Nanobody mutations against adenosylcobinamide kinase

The nanobody covers a largely helical surface of adenosylcobinamide kinase from Bacilli, together with neighboring loops and part of a strand. All structures here are computed, and each statement about binding is a prediction drawn from a modeled interface rather than a measurement.

Target sequence: MQVIIGGAYNGKRKFVKEKLLNNSSTNIHFFEGEIPTSNMFSKEEIIVIGNFEKIILQNVHLEEEFIAEEVFHLIKKLNQQAQVICICTDIGRGVVPLLKEERKLRDTCGRLYQKLFSESESVIRVWYGIPQILKGEVL

Starting nanobody: QLQLVESGGGLVQAGGSLRLSCTASGSTVSMGWFRQGPGKEREFVASISEDDVVRYYVDSVKGRFTISRDNAKNTLYLQMNSLKSEDTAVYYCAALYRRGWSLESHWGKGTRVTVSS

A model of the two together, with the target as the first chain:
């Protein structure tokens, strides 16, 4: 499993698309704010999942660890069947939000991202289109 | 639309046991228990993943409460042992479920647990 992280508009999706399109022999599926069922795919397929904040916001009334662990568990199941790439938006930087729901979103994303980083073979930060390897190898 | 129905609440003496049940009207991804005591905010109690592999408990109930589920019956359980007066609350079932490939959540209406000293 691989993780691409960075702030909004830092070129994460462009970086992933450019790297994957150079390997034209592989089926690639993109999902935003959705997690497909794991039994639909095989090891030859690449599944790119982004916009985790949408999933978390839809369920923000639940406890942060509950949401983070279940989303992580679903990603792990998918990664057992296919090659998963997670695109993570870093929202834990800057001023602490005043709204309870925004604070819960920030906390829940942080919990989820730590689980994803620990499970991943590769973590790449993209900063204004510039990749930085934090863990492992480039895609 | 997903429906969650709790049962098994009631009055029990301190040190006693209760088993709560929550039946879902359809398939769920994960389920959990929350509670709201008198004058308190709703707090997390326990949760269980889709495949029963991952279980979480708040520290105050560890070793006393056991969460489990029967996916064939779409039913969640909470076995509550060694009950204390602090466990007095309305207990709510919560579930994550799939709508297409989106994840959505629902709450039950709650079941009251009263622990007398």
């Amino acid at each position: 499993m691989q993780v691409i992280i960075g702030g909004a508009y830092n070129g994460k999706r462009k970086f992933v698309k450019e790297k994957l399109l150079n390997n034209s022999s592989t089926n690639i599926h993109f999902f935003e704010g959705e997690i497909p069922t794991s039994n639909m795919f095989s090891k030859e397929e690449i599944i790119v999942i982004g916009n985790f904040e949408k999933i978390i916001l839809q369920n923000v009334h639940l406890e942060e660890e509950f949401i983070a662990e279940e989303v992580f568990h679903l990603i792990k199941k998918l990664n057992q069947q296919a090659q998963v790439i997670c695109i993570c938006t870093d929202i834990g930087r800057g001023v602490v939000p005043l709204l309870k729901e925004e604070r819960k979103l920030r906390d829940t994303c942080g919990r989820l991202y730590q689980k994803l980083f620990s499970e991943s073979e590769s973590v790449i930060r993209v900063w204004y289109g510039i990749p930085q390897i934090l863990k492992g190898e480039v895609l | 639309q997903l429906q969650l129905v709790e049962s098994g609440g009631g009055l029990v003496q301190a040190g006693g046991s209760l088993r709560l049940s929550c039946t879902a009207s359809g398939s769920t991804v994960s389920m959990g228990w929350f509670r709201q005591g008198p004058g308190k905010e709703r707090e997390f109690v326990a949760s269980i993943s889709e495949d029963d592999v991952v279980r979480y408990y708040v520290d105050s109930v560890k070793g006393r409460f056991t969460i489990s589920r029967d996916n064939a019956k779409n039913t969640l359980y909470l076995q509550m042992n060694s009950l204390k007066s602090e466990d007095t609350a309305v207990y709510y079932c919560a579930a994550l479920y799939r709508r297409g490939w989106s994840l959505e959540s629902h709450w039950g209406k709650g079941t009251r647990v009263t622990v007398s000293s």

Numbering runs sequentially along each chain, not by an antibody scheme. Every mutation is in the nanobody, and each mutant is compared with the parent sequence, meaning the best design so far.

Leu103 rests against target Leu74, and its backbone hydrogen-bonds to target Asn59. What does L103I do?

Prediction: The mutant is predicted to bind worse, and it has no reliable placement on the target. Isoleucine is also hydrophobic but branches nearer the backbone, so shape probably matters here.

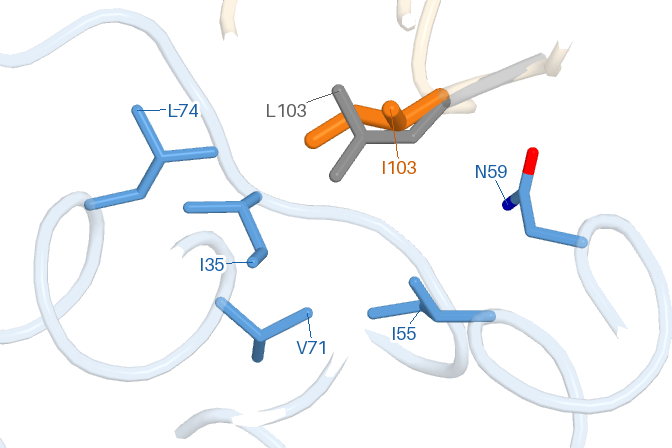
L103I on the parent's pose near target Asn59 and Leu74, with the old side chain gray, the new one orange and target residues blue. Dashes in these pictures mark polar contacts in a single prediction; the text follows the consensus of the predictions, so the two can differ.

Glu104 only grazes target Asn59. How does E104Y fare?

Prediction: It is predicted to bind worse. Its bound position is uncertain, and the glutamate's marginal contact does not explain the loss.

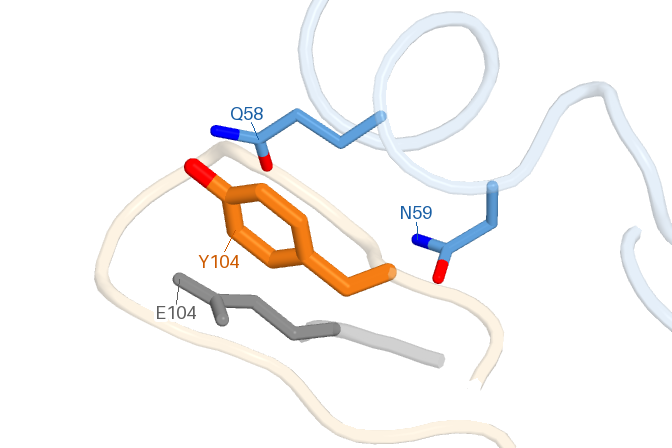
E104Y on the parent's pose, beside target Gln58 and Asn59.

Ser30 sits against target Phe66 and Glu70. What follows from S30A?

Prediction: With alanine, the nanobody is predicted to bind worse. No dependable complex emerges, but removing the hydroxyl may deprive target Glu70 of a polar partner.

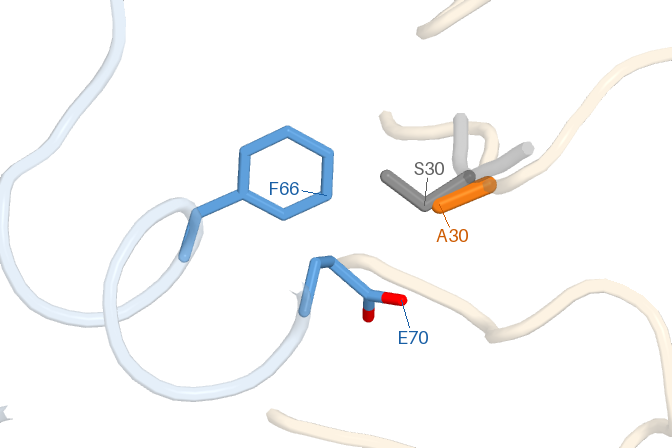
S30A with target Phe66 and Glu70.

Gly32 brushes target Phe66, while Arg98 contacts target Thr37 and hydrogen-bonds to the backbone of target Ile35. What happens with G32D and R98V together?

Prediction: This pair is predicted to bind worse, leaving the new contacts unclear. Aspartate may be unwelcome beside an aromatic ring, and valine cannot make arginine's side-chain hydrogen bond. Either could be responsible.

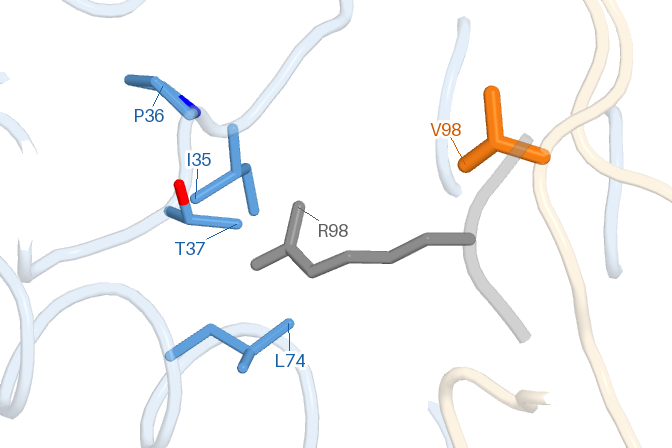
R98V on the parent's pose, near target Ile35, Thr37 and Leu74.

Leu96 nestles among target Asn59, Leu62, Phe66 and Glu70. What is the effect of L96D?

Prediction: The mutant is predicted to bind worse and cannot be placed with confidence. Aspartate probably sacrifices hydrophobic contact while bringing a negative charge close to target Glu70.

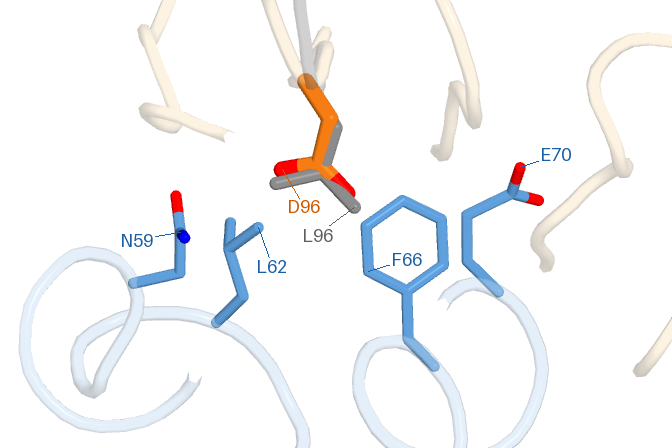
L96D on the parent's pose, among target Asn59, Leu62, Phe66 and Glu70.

Asp51 makes only glancing contact with target His73. How does D51Q compare?

Prediction: The glutamine version is predicted to bind worse. Its contacts are unresolved, though losing a negative charge near target Lys77 is a possible cause.

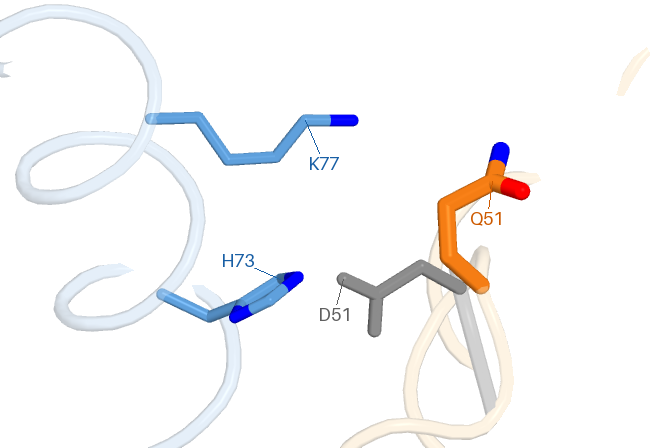
D51Q on the parent's pose, with target His73 and Lys77.

Ser49 lies against target His73. What does S49R bring?

Prediction: This mutant is predicted to bind better and becomes the parent sequence. Arg49 keeps the histidine contact and forms salt bridges with target Glu69 and Glu70. Its reach and positive charge appear to suit this acidic stretch of helix, even though nanobody Tyr56 stops packing against target Glu69.

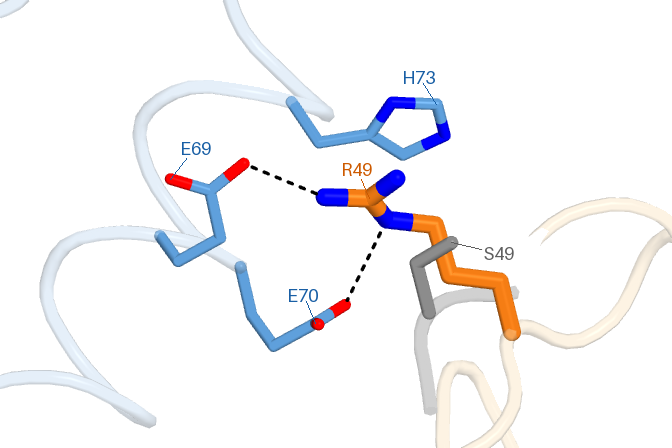
S49R with target Glu69, Glu70 and His73.

Arg49 now engages target Glu69, Glu70 and His73, while Ser105 hydrogen-bonds to target Asn59 and His61 and touches target Leu62. What comes of R49S with S105Q?

Prediction: The combination is predicted to bind far worse, with no trustworthy bound arrangement. The reversion removes the charge behind the salt bridges, and glutamine may be too long to reproduce serine's hydrogen bonds.

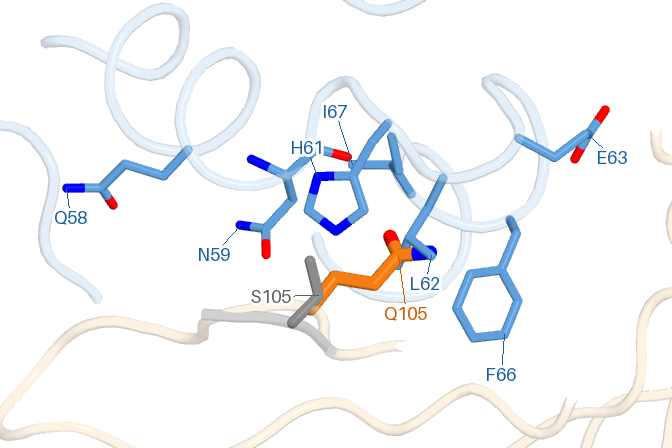
S105Q on the parent's pose, near target Asn59, His61 and Leu62.

Arg98 meets the target's Ile35 backbone and Thr37, and Glu104 skims target Asn59. What happens with R98F and E104R?

Prediction: The mutant is predicted to bind far better, and both mutations are carried forward. Phe98 lies against target Ile35 and Leu74, whereas Arg104 still hardly reaches target Asn59. Elsewhere in the nanobody, Asp51 gains a hydrogen bond to target His73 and takes over Glu50's salt bridge to target Lys77, Trp101 gains packing against target Ile35, and Ser30 loses a hydrogen bond to target Glu70. Covering hydrophobic surface with an aromatic ring plausibly helps, but neither mutation is tested alone.

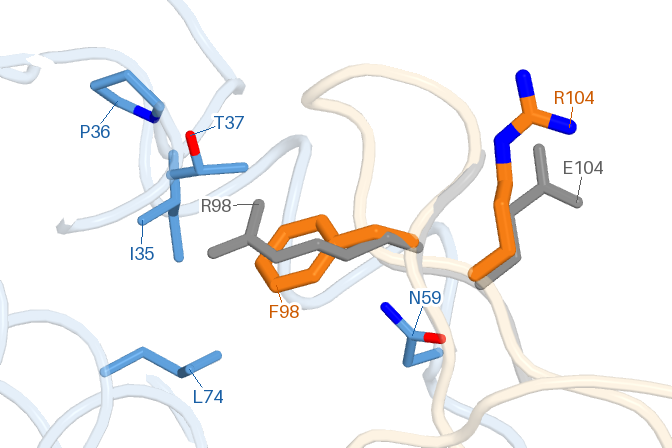
R98F and E104R with target Ile35, Asn59 and Leu74.

Asp51 now bonds with target His73 and Lys77, and Ala94 lightly touches target Leu62. How does D51A with A94S fare?

Prediction: It is predicted to bind worse. Ala51 merely brushes target His73, and Ser94 makes no consistent contact. Nanobody Ser30 also loses its packing against target Glu70, as does Leu96 against target Leu62 and Phe66. Both the missing polar bonds and the looser fit may contribute.

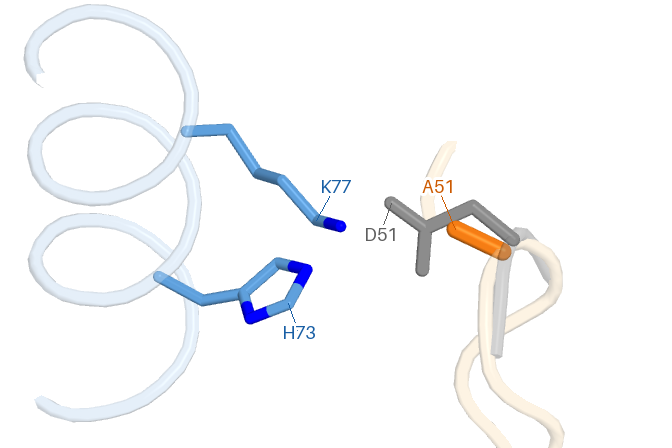
D51A with target His73 and Lys77.

Ser47 touches target Phe66, while Ser105 hydrogen-bonds to target Asn59 and contacts target Leu62. What do S47D and S105Y do?

Prediction: This mutant is predicted to bind far worse, and its position is undetermined. A charge against the target's phenylalanine, or a bulky ring in a serine-sized space, could disrupt the fit.

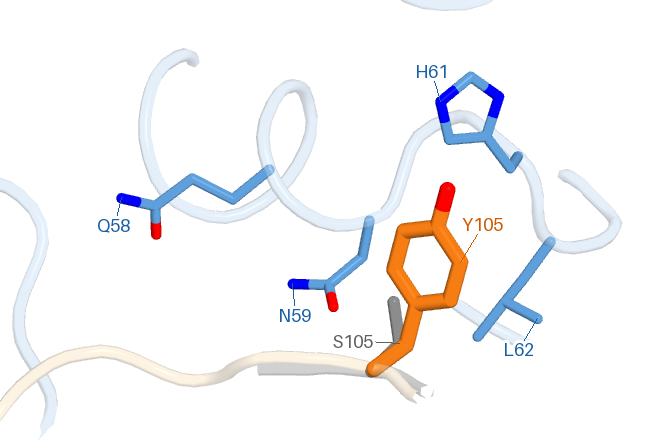
S105Y on the parent's pose, beside target Asn59, His61 and Leu62.

Ser30 rests on target Glu70, and Ser102 just reaches target Gln58. What results from S30I plus S102P?

Prediction: The pair is predicted to bind far worse and yields no convincing complex. Isoleucine may crowd the target's glutamate, while proline may distort the nanobody's long binding loop.

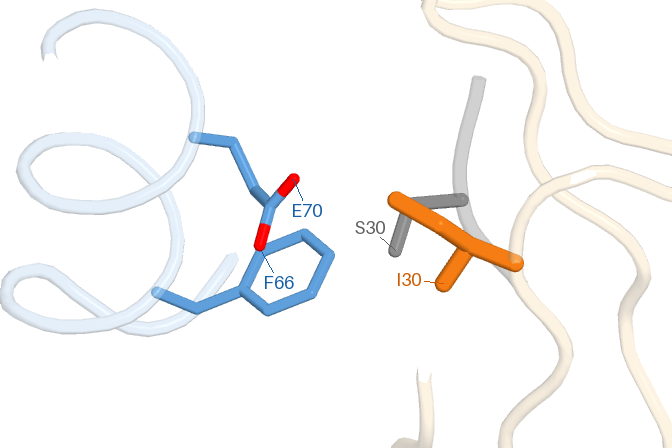
S30I with target Phe66 and Glu70.

Leu103 now contacts target Ile55 and Leu74, with its backbone bonded to target Asn59. How does L103N compare?

Prediction: With asparagine, the nanobody is predicted to bind far worse. The new contacts are uncertain, but a polar amide is probably a poor match for these hydrophobic neighbors despite its similar size.

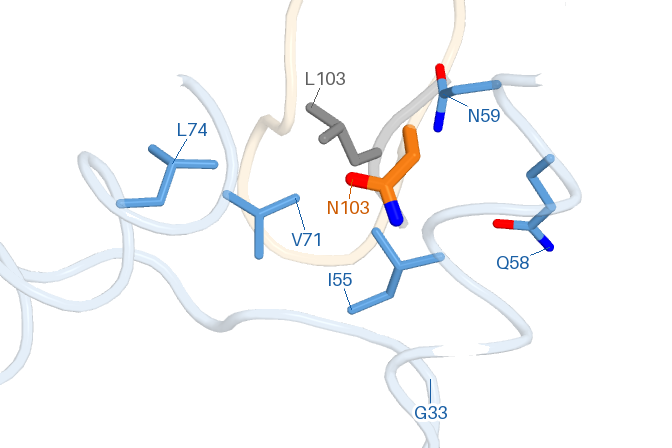
L103N with target Ile55, Asn59 and Leu74.

Leu96 touches target Leu62, Phe66 and Glu70. Trp101 spreads over target Phe31, Glu34, Ile35, Pro36 and Met40, with a backbone-to-backbone hydrogen bond to that isoleucine. What follows from L96H and W101L?

Prediction: The mutant is predicted to bind far worse and lacks a reliable placement. Histidine adds polarity at a largely nonpolar site, and leucine gives up a broad aromatic face, so either might be the cause.

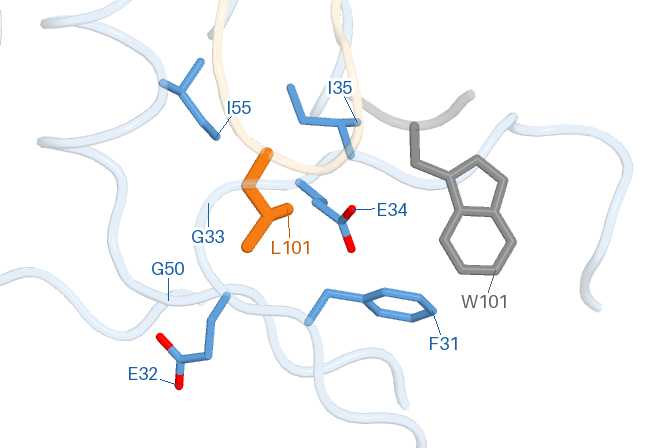
W101L on the parent's pose, near target Phe31, Glu34 and Ile35.

Arg49 bridges to target Glu69 and Glu70 and touches His73, while Leu96 meets target Leu62, Phe66 and Glu70. What about R49Y with L96V?

Prediction: This combination is predicted to bind far worse, with its geometry in doubt. Tyrosine cannot form the salt bridges, and valine may be too short to fill leucine's place.

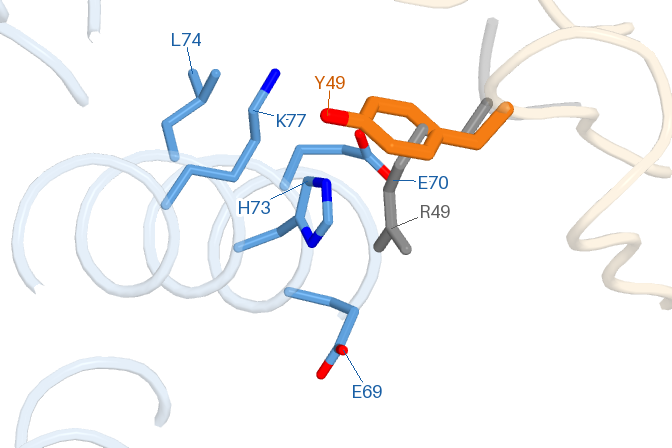
R49Y on the parent's pose, with target Glu69, Glu70 and His73.

Arg49 has those same partners, and Phe98 covers target Ile35 and Leu74. What is the effect of R49I and F98D?

Prediction: The mutant is predicted to bind far worse, and no clear bound structure results. Likely reasons are the loss of positive charge beside the target's glutamates and the arrival of negative charge on hydrophobic surface.

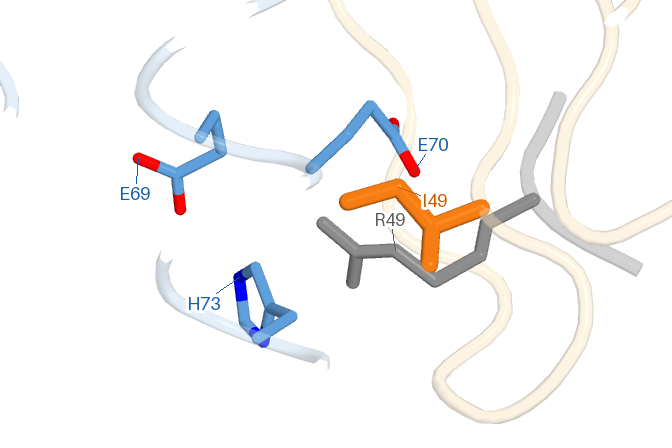
R49I with target Glu69, Glu70 and His73.

Ser30 contacts target Glu70, and Trp101 lies across target Phe31, Glu34, Ile35, Pro36 and Met40. How does S30G with W101Y fare?

Prediction: It is predicted to bind better, and both mutations enter the parent sequence. The Gly30 backbone hydrogen-bonds to target Glu70, while Tyr101 keeps the backbone bond and all of tryptophan's partners except target Met40. Target Glu70 also gains contact with nanobody Val29 and a hydrogen bond from the nanobody's Glu50 backbone. Arg49 gains packing against target Glu69 but loses its bridge to target Glu70, and Asp51 loses its bonds to target His73 and Lys77. Glycine may let the backbone approach the helix more closely, though its effect cannot be separated from tyrosine's.

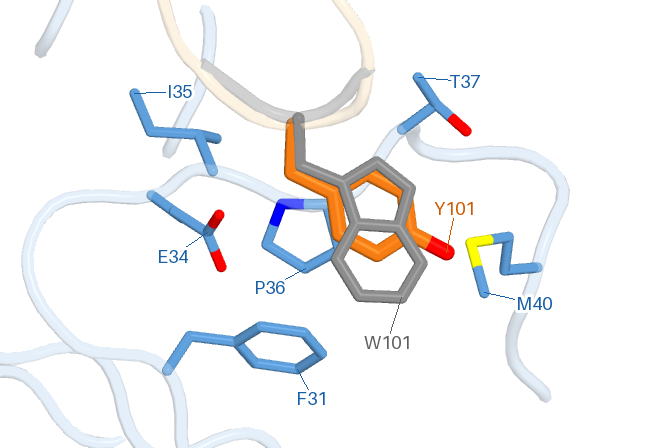
W101Y with target Phe31, Glu34, Ile35, Pro36 and Met40.

Leu103 sits against target Ile55 and Leu74, and its backbone now bonds to target Gln58 and Asn59. What does L103T do?

Prediction: The threonine mutant is predicted to bind far worse and cannot be positioned reliably. Being shorter, more polar and branched near the backbone, threonine probably fills this site poorly.

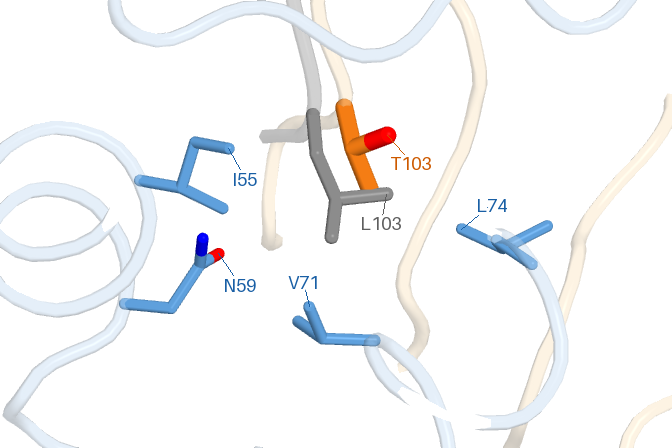
L103T with target Ile55, Asn59, Val71 and Leu74.

The best design overall carries S30G, S49R, R98F, W101Y and E104R. It is predicted to bind far better than the starting nanobody, and its interface is modeled with confidence.

Final nanobody: QLQLVESGGGLVQAGGSLRLSCTASGSTVGMGWFRQGPGKEREFVASIREDDVVRYYVDSVKGRFTISRDNAKNTLYLQMNSLKSEDTAVYYCAALYFRGYSLRSHWGKGTRVTVSS

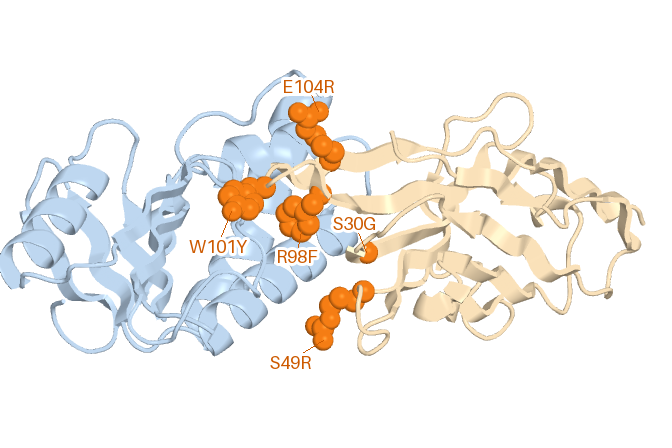
The whole final complex, with the target pale blue, the nanobody pale orange and the side chains that differ from the start as orange spheres.

Against this target, the predictions favor a hydrophobic center supplied by the nanobody's long binding loop: leucine at 96 against target Leu62 and Phe66, phenylalanine at 98 against target Ile35 and Leu74, an aromatic ring at 101 over target Phe31 and Pro36, and leucine at 103 against target Ile55 and Leu74. A small serine at 105 supplies hydrogen bonds to target Asn59. Nanobody Arg104 belongs to the favored design, but its own role is unclear.

Along the target's charged helix, the predictions favor arginine at nanobody position 49 facing target Glu69, glycine or serine at 30 beside target Glu70, and aspartate at 51 near target His73 and Lys77.

They argue against a negative charge at nanobody position 96, alanine at 30, tyrosine at 104, and polar or beta-branched replacements for Leu103. Bulk at 30 or 105, proline at 102, and aspartate at 32, 47 or 98 also look unfavorable, although that evidence comes only from paired mutations.